# Side-chain preferences of a minibinder against a G39P domain protein

A lone tyrosine stood out among the largely aliphatic and polar residues of the binding site. The target was a replicative helicase inhibitor G39P N-terminal domain-containing protein from an unclassified Curtobacterium, and its partner a 77-residue helical minibinder.

Target sequence: MDLDETAKLLTVIAAYDNRNVTRETVVVWQQALGHLSLNVAQQAVVLHFKESTEYLKPGHVHAASKRVQDAHDRAARIETQRQAALTPAEITLDRAAHEADVAKWVTYYREHAHER

Starting binder: SESRLEQLQEEMEELVPIMRDLMQQNAPDFIDAFFNDDEEALAALGPDTVAVTRAMKAYQDEFIRVLLEEEEEEEEQ

The predicted pose of the binder on its target:
Amino acid sequence: MDLDETAKLLTVIAAYDNRNVTRETVVVWQQALGHLSLNVAQQAVVLHFKESTEYLKPGHVHAASKRVQDAHDRAARIETQRQAALTPAEITLDRAAHEADVAKWVTYYREHAHER
Amino acid sequence: SESRLEQLQEEMEELVPIMRDLMQQNAPDFIDAFFNDDEEALAALGPDTVAVTRAMKAYQDEFIRVLLEEEEEEEEQ
């Protein structure tokens, strides 16, 4: 999750327990949960509220997210088998286009480095 | 700024008692419908649920915009 997605998660949690959400709070939570997708983190929050009334901390979201991620991994395996029916040419063209885009952006970045 | 974020937080706090009541009765279902923008599911939880959700999302959008505006200013150093 980026800071925007983390702030979306926190404002819902804050509505429940009336906590104060500051930029520092968002940064701390993003550092703890930044490896999670917003979808996984949202489902982890829902799972926590199904099982507990404890004050929600990043560690609770992390713990619940493991169960959510396991369910997502099972669903992704099914989708990967469905995607594996795609032709190898479609997959190869997509990779080549991506690699060409990366090379173009590297050149662009060198010419415009002051914009960073 | 911090003052603007505090004002938005105070305005959002007026909605909190209503949202807390909905969450205490239906927390998993309400939170799930809220995250997914599922207005049919929200309406099933109560007639005020859709209105409270829209109000909260409007404040949430403004709060995040102000927060990200401060972040963008810091990145333009």

Every structure and every judgment about binding came from computation, not measurement. Each variant introduced swaps into the best binder so far, called the parent. Residues belong to the binder unless marked as the target's.

## 1. Arg20 to Leu, Met23 to Trp

In helix 1, Arg20 hydrogen-bonded to the backbone of target Tyr16, while Met23 lay against target Ala15 and Tyr16. Swapping them for Leu and Trp was predicted to weaken binding. No reliable pose emerged; either the lost hydrogen bond or the added bulk may have mattered.

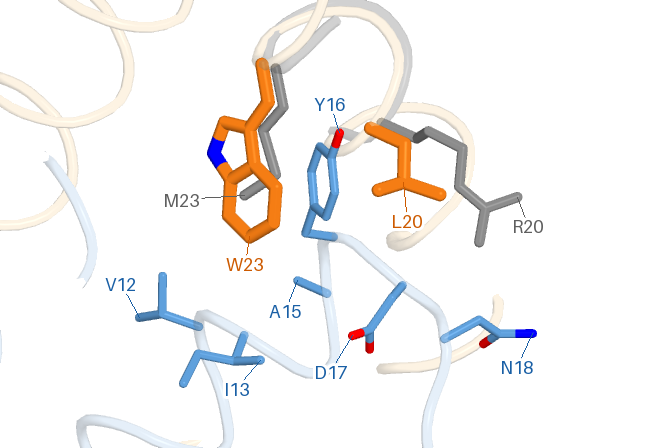
Arg20 to Leu and Met23 to Trp on the parent's pose near target Ala15 and Tyr16, with old side chains gray, new ones orange and target residues blue. Only one of the repeated predictions is pictured each time, with dashes for its possible hydrogen bonds; the text counts only contacts that most of the models share.

## 2. Phe34 to Met, Glu71 to Ser

Phe34 in helix 2 touched target Val12, and loop residue Glu71 touched target Arg23. Met and Ser in their places were predicted to be harmless, and the parent stayed. Met34 still reached target Val12 and Ser71 hydrogen-bonded to target Arg23, suggesting adequate substitutes.

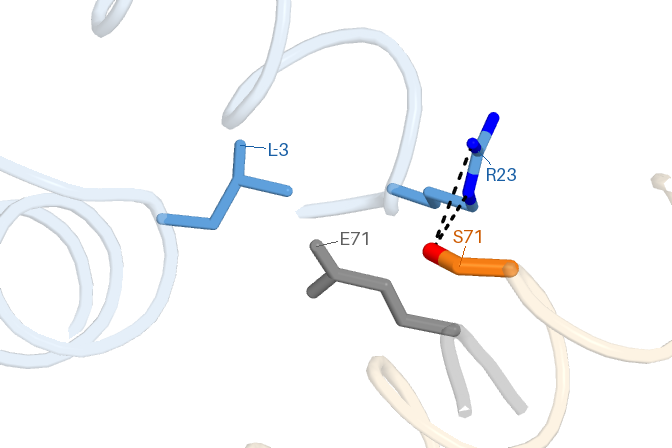
Glu71 to Ser beside target Leu3 and Arg23.

## 3. Ile64 to Glu, Glu71 to Asp

Ile64, resting on target Ala7 and Lys8 from helix 4, became Glu, while Glu71, beside target Arg23, became Asp. The pair was predicted to diminish binding. Placement was uncertain, but charge at a hydrophobic contact was a plausible cost.

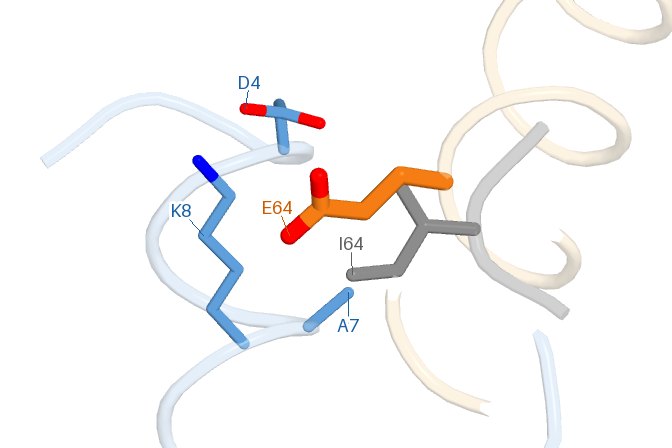
Ile64 to Glu on the parent's pose, with target Asp4, Ala7 and Lys8.

## 4. Gln9 to Leu, Pro28 to Phe

Gln9 in helix 1 grazed target Val21, and Pro28 in helix 2 met target Lys50. Introducing Leu and Phe was predicted to weaken binding greatly. Without a dependable pose, the cause remained unresolved.

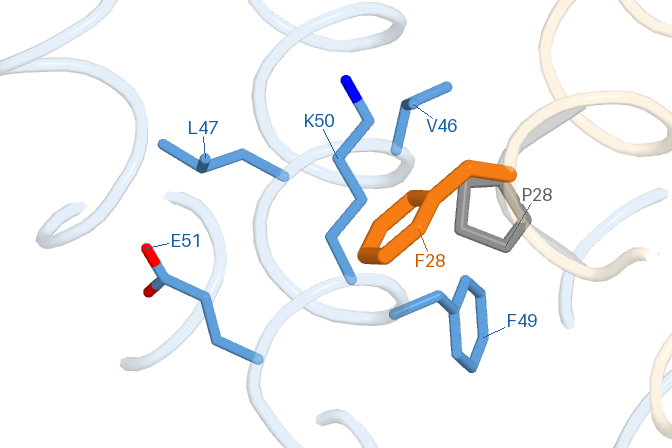
Pro28 to Phe on the parent's pose, near target Phe49 and Lys50.

## 5. Arg20 to Lys, Ile31 to Leu

Lys replaced Arg20, which bonded to the backbone of target Tyr16, and Leu replaced Ile31, which met target Val46 and Phe49 from helix 2. The variant was predicted to strengthen binding and became the parent. Lys20 lay along target Tyr16, Leu31 touched target Val12 and Phe49, and Ala27 also reached that phenylalanine. Similar chemistry in new shapes perhaps fitted better, though neither swap was isolated.

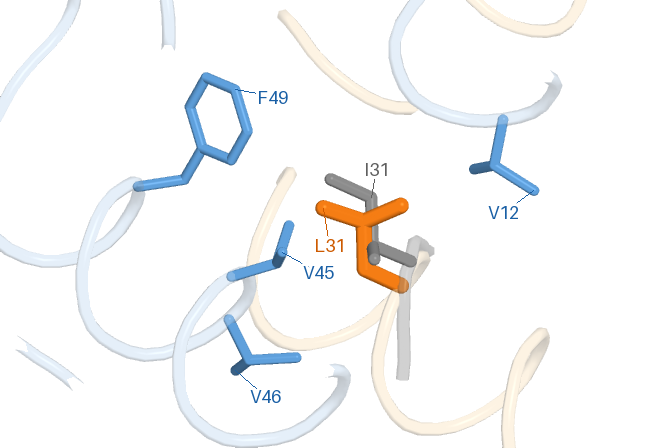
Ile31 to Leu among target Val12, Val46 and Phe49.

## 6. Phe35 to His

Phe35 in helix 2 nestled among target Leu9, Val12, Gln42, Val45 and Val46. His here was predicted to be harmful. It touched only target Leu38, suggesting that a polar ring suited this mostly hydrophobic pocket poorly.

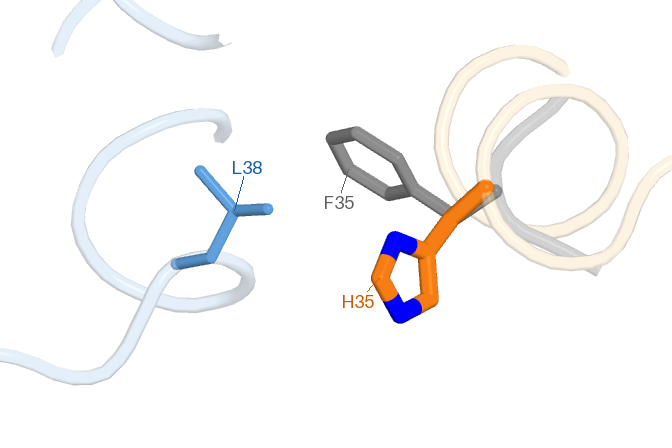
Phe35 to His near target Leu38, with the parent laid onto the new pose.

## 7. Lys20 to Phe, Leu31 to Trp

Lys20, against target Tyr16, became Phe, and Leu31, against target Val12 and Phe49, became Trp. Together they were predicted to diminish binding sharply. The complex could not be modelled confidently; tryptophan may have been too large.

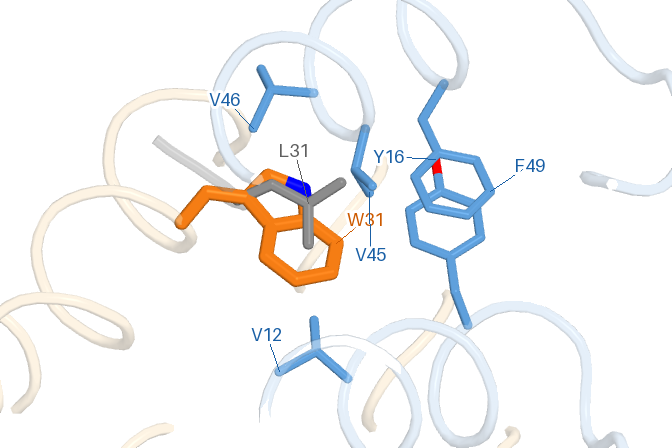
Leu31 to Trp among target Val12, Tyr16 and Phe49.

## 8. Phe35 to Gln

Gln replaced Phe35 in the pocket around target Val12 and Val46. This single swap was predicted to be very harmful. No trustworthy pose remained, consistent with a need for the nonpolar ring.

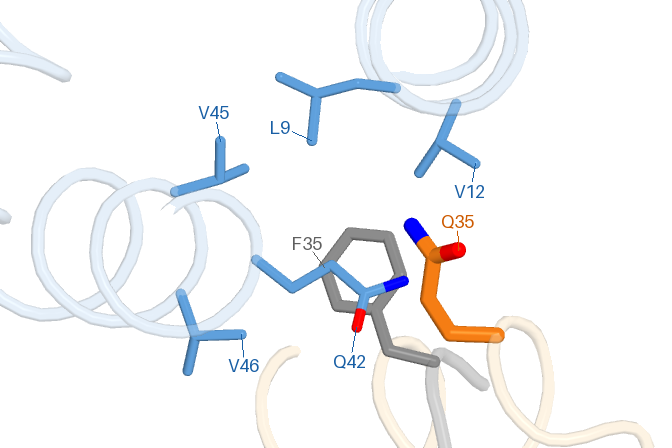
Phe35 to Gln with target Leu9, Val12, Gln42 and Val46.

## 9. Gln60 to Pro, Leu67 to Met

In helix 4, Gln60 hydrogen-bonded to target Thr11 and the backbone of target Lys8, while Leu67 touched target Arg23. Substituting Pro and Met was predicted to weaken binding severely. The pose was unreliable, but proline cannot donate those bonds and probably disturbed the helix.

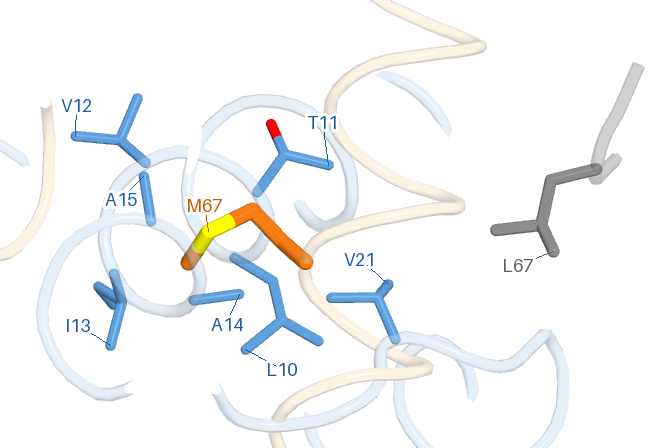
Leu67 to Met on the parent's pose, with target Thr11, Ala14 and Val21.

## 10. Phe35 to Asp, Asp61 to Glu

Phe35, in its pocket by target Val12, became Asp, and Asp61, brushing target Lys8 from helix 4, became Glu. The prediction was weaker binding. The binder shifted: Asp35 hydrogen-bonded to target Asn39, Glu61 had no steady partner, and helix 2 lost contacts with target Phe49 and Lys50. The pocket probably disfavored a charge.

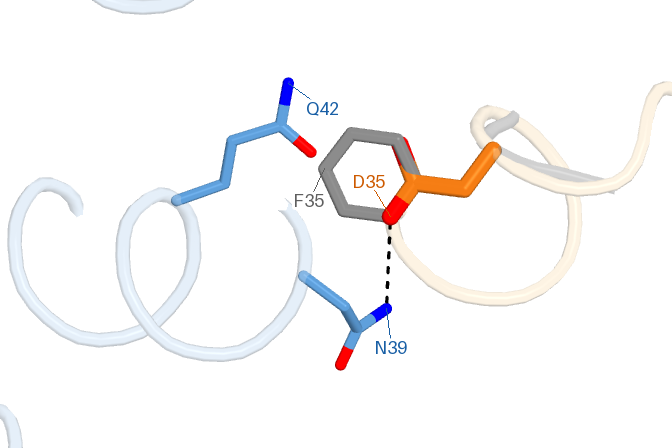
Phe35 to Asp near target Asn39 and Gln42, with the parent laid onto the new pose.

## 11. Leu31 to Val, Gln60 to Glu

Val replaced Leu31, beside target Val12 and Phe49, and Glu replaced Gln60, bonded to target Lys8 and Thr11. The combination was predicted to be highly harmful. No firm pose resulted. Valine's shorter reach or the missing amide donor could have been responsible.

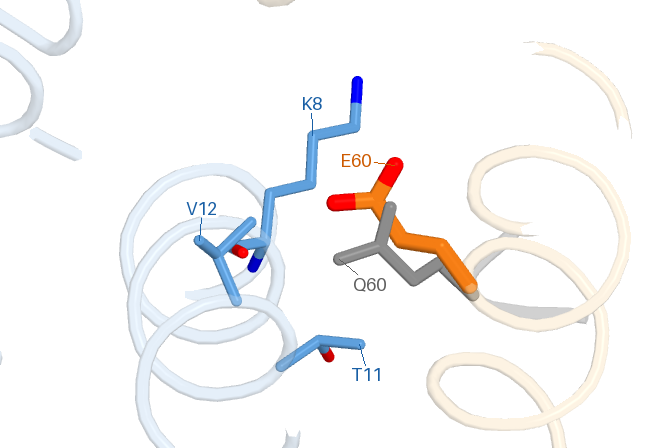
Gln60 to Glu beside target Lys8 and Thr11.

## 12. Val16 to Ala

Val16 in helix 1 only skimmed target Ala15 and Asn18. Trimming it to Ala was predicted to boost binding greatly, giving a new parent. Ala16 settled against target Ala15, and Met12 gained target Thr11, Ala14 and Ala15, although Phe35 lost target Leu9 and Val45. The smaller side chain apparently let helix 1 approach more closely.

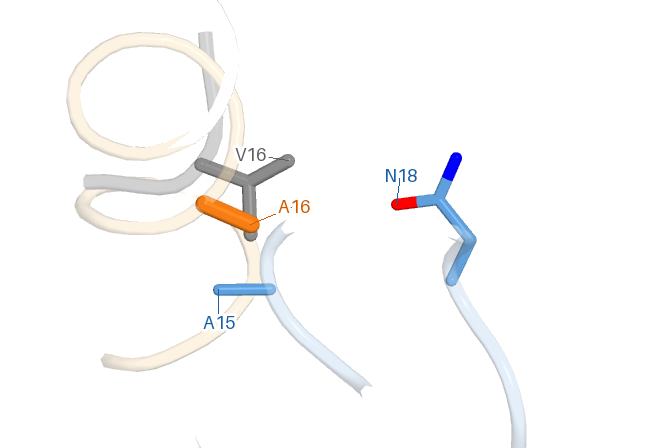
Val16 to Ala facing target Ala15 and Asn18.

## 13. Lys20 to Phe, Phe35 to Trp

Lys20 bordered target Tyr16, and Phe35 met target Val12, Gln42 and Val46. Swapping in Phe and Trp was predicted to diminish binding. Both kept those partners and Trp35 added target Leu9, but Met12, Gln24 and Pro28 lost contacts. The extra bulk may have unseated other parts of the interface.

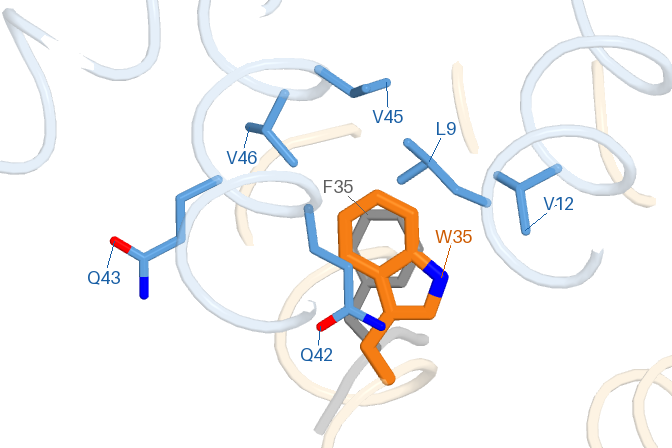
Phe35 to Trp among target Leu9, Val12, Gln42 and Val46.

## 14. Leu67 to Trp

Leu67 rested on target Thr22 and Arg23. Enlarging it to Trp was predicted to be harmful. The ring reached target Leu3, Ala7, Arg23 and Val26, while Ile64 lost target Ala7 and Met12 lost target Thr11. Its wider footprint seemingly came at the expense of existing packing.

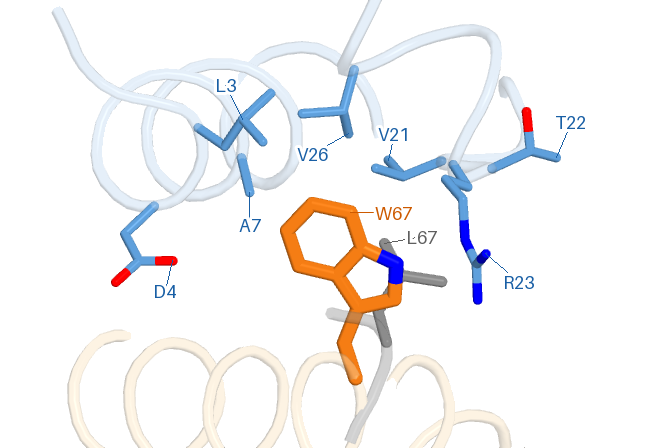
Leu67 to Trp with target Leu3, Ala7, Arg23 and Val26.

## 15. Ala27 to Lys, Phe63 to Tyr

Ala27 in helix 2, grazing target Phe49, became Lys; Phe63 in helix 4, against target Thr11 and Val21, became Tyr. Binding was predicted to weaken markedly. Lys27 and Tyr63 hydrogen-bonded to the backbones of target Phe49 and Val21, respectively, but Met12 lost target Thr11, Ala14 and Ala15. The new bonds apparently could not compensate.

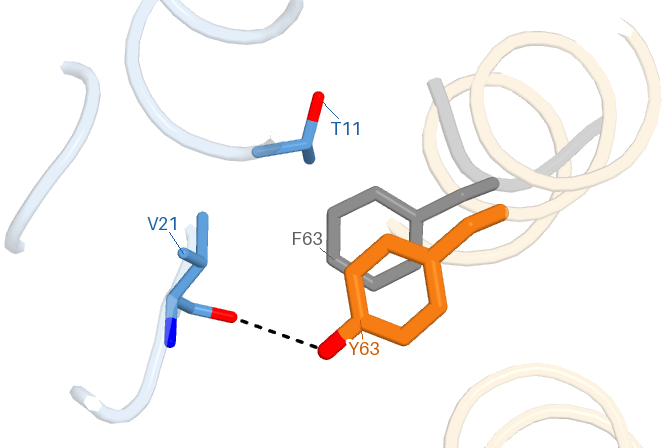
Phe63 to Tyr beside target Thr11 and Val21.

## 16. Lys20 to Ile, Met23 to Leu

Lys20 and Met23 both touched target Tyr16, with Met23 also reaching target Phe49. Ile and Leu here were predicted to diminish binding substantially. Ile20 made only glancing contact, Leu23 kept only target Tyr16, and Met12 lost its packing. Branched chains perhaps fitted less well than long, flexible ones.

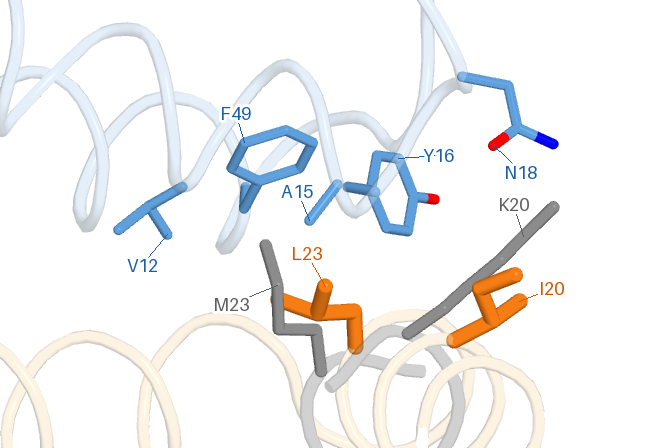
Lys20 to Ile and Met23 to Leu near target Ala15, Tyr16 and Phe49.

## 17. Ile64 to Val, Glu69 to Gly

Val replaced Ile64, which met target Asp4, Ala7 and Lys8, and Gly replaced Glu69, a loop residue without steady target contact. The pair was predicted to be helpful and was carried forward. Val64 kept the same partners and Gly69 stayed free, while Met23, Phe35 and Gln60 gained packing against target Val12, Leu9 and Lys8, respectively. Closer seating was plausible, but neither swap could be credited alone.

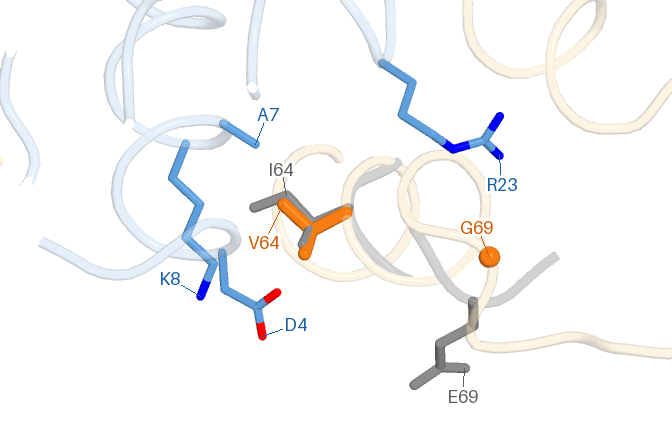
Ile64 to Val and Glu69 to Gly, with target Asp4, Ala7, Lys8 and Arg23.

## 18. Phe63 to Trp

Phe63, lying on target Thr11 and Val21, became Trp. The swap was predicted to weaken binding. Trp63 retained both partners and added target Ala7, so the contacts did not explain the decline.

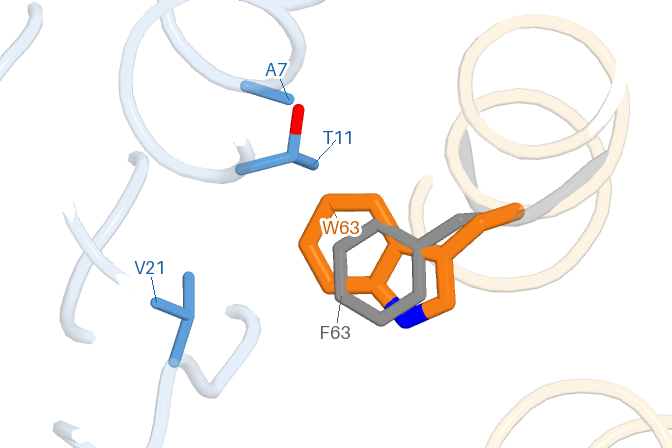
Phe63 to Trp near target Ala7, Thr11 and Val21.

## 19. Ala27 to Gly, Pro28 to Ala

Ala27 brushed target Phe49, and Pro28 leaned on target Lys50. Gly and Ala were predicted to leave binding about unchanged, and were not adopted. Gly27 had no lasting contact and Ala28 only skimmed target Val46, suggesting that the original contacts contributed little.

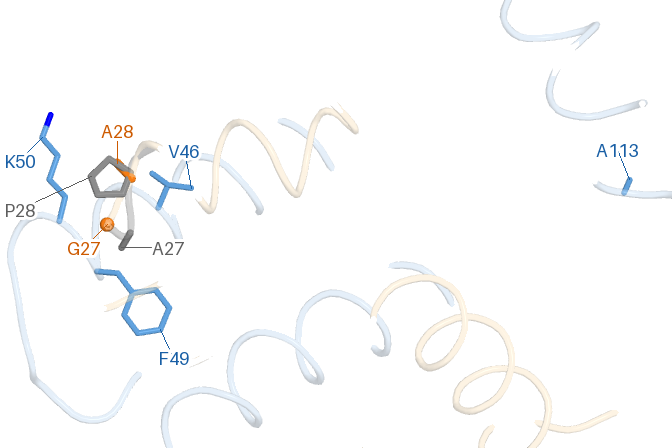
Ala27 to Gly and Pro28 to Ala beside target Val46, Phe49 and Lys50.

## What the target wanted

Variant 17 was the best design, with a confidently modelled interface and far stronger predicted binding than the start. It carried Val16 to Ala, Arg20 to Lys, Ile31 to Leu, Ile64 to Val and Glu69 to Gly.

Final binder: SESRLEQLQEEMEELAPIMKDLMQQNAPDFLDAFFNDDEEALAALGPDTVAVTRAMKAYQDEFVRVLLGEEEEEEEQ

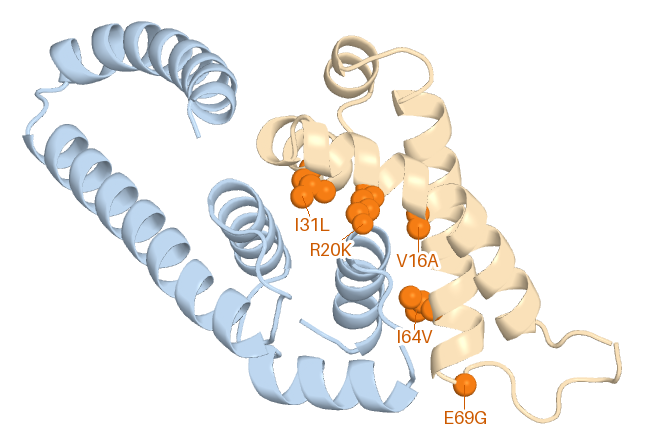
The final complex, with the target pale blue, the binder pale orange and side chains differing from the start as orange spheres.

In helix 1, the predictions favored a small residue at position 16 against target Ala15, with Met12 packed alongside and flexible Lys20 and Met23 around target Tyr16. In helix 2, they favored a medium aliphatic residue at 31 and Phe35 in the pocket formed by target Leu9, Val12, Gln42 and Val46. In helix 4, they favored the Gln60 amide bonding to target Lys8 and Thr11, Phe63 over target Thr11 and Val21, and modest hydrophobic residues at 64 and 67. The preferences at 20, 23, 31, 60 and 64 rested on paired swaps and were less certain.

Positions 27, 28, 34 and 71 tolerated some change. The predictions disfavored polar or charged residues at 35, tryptophan at 63 or 67, and variants that loosened Met12, even when they added contacts elsewhere.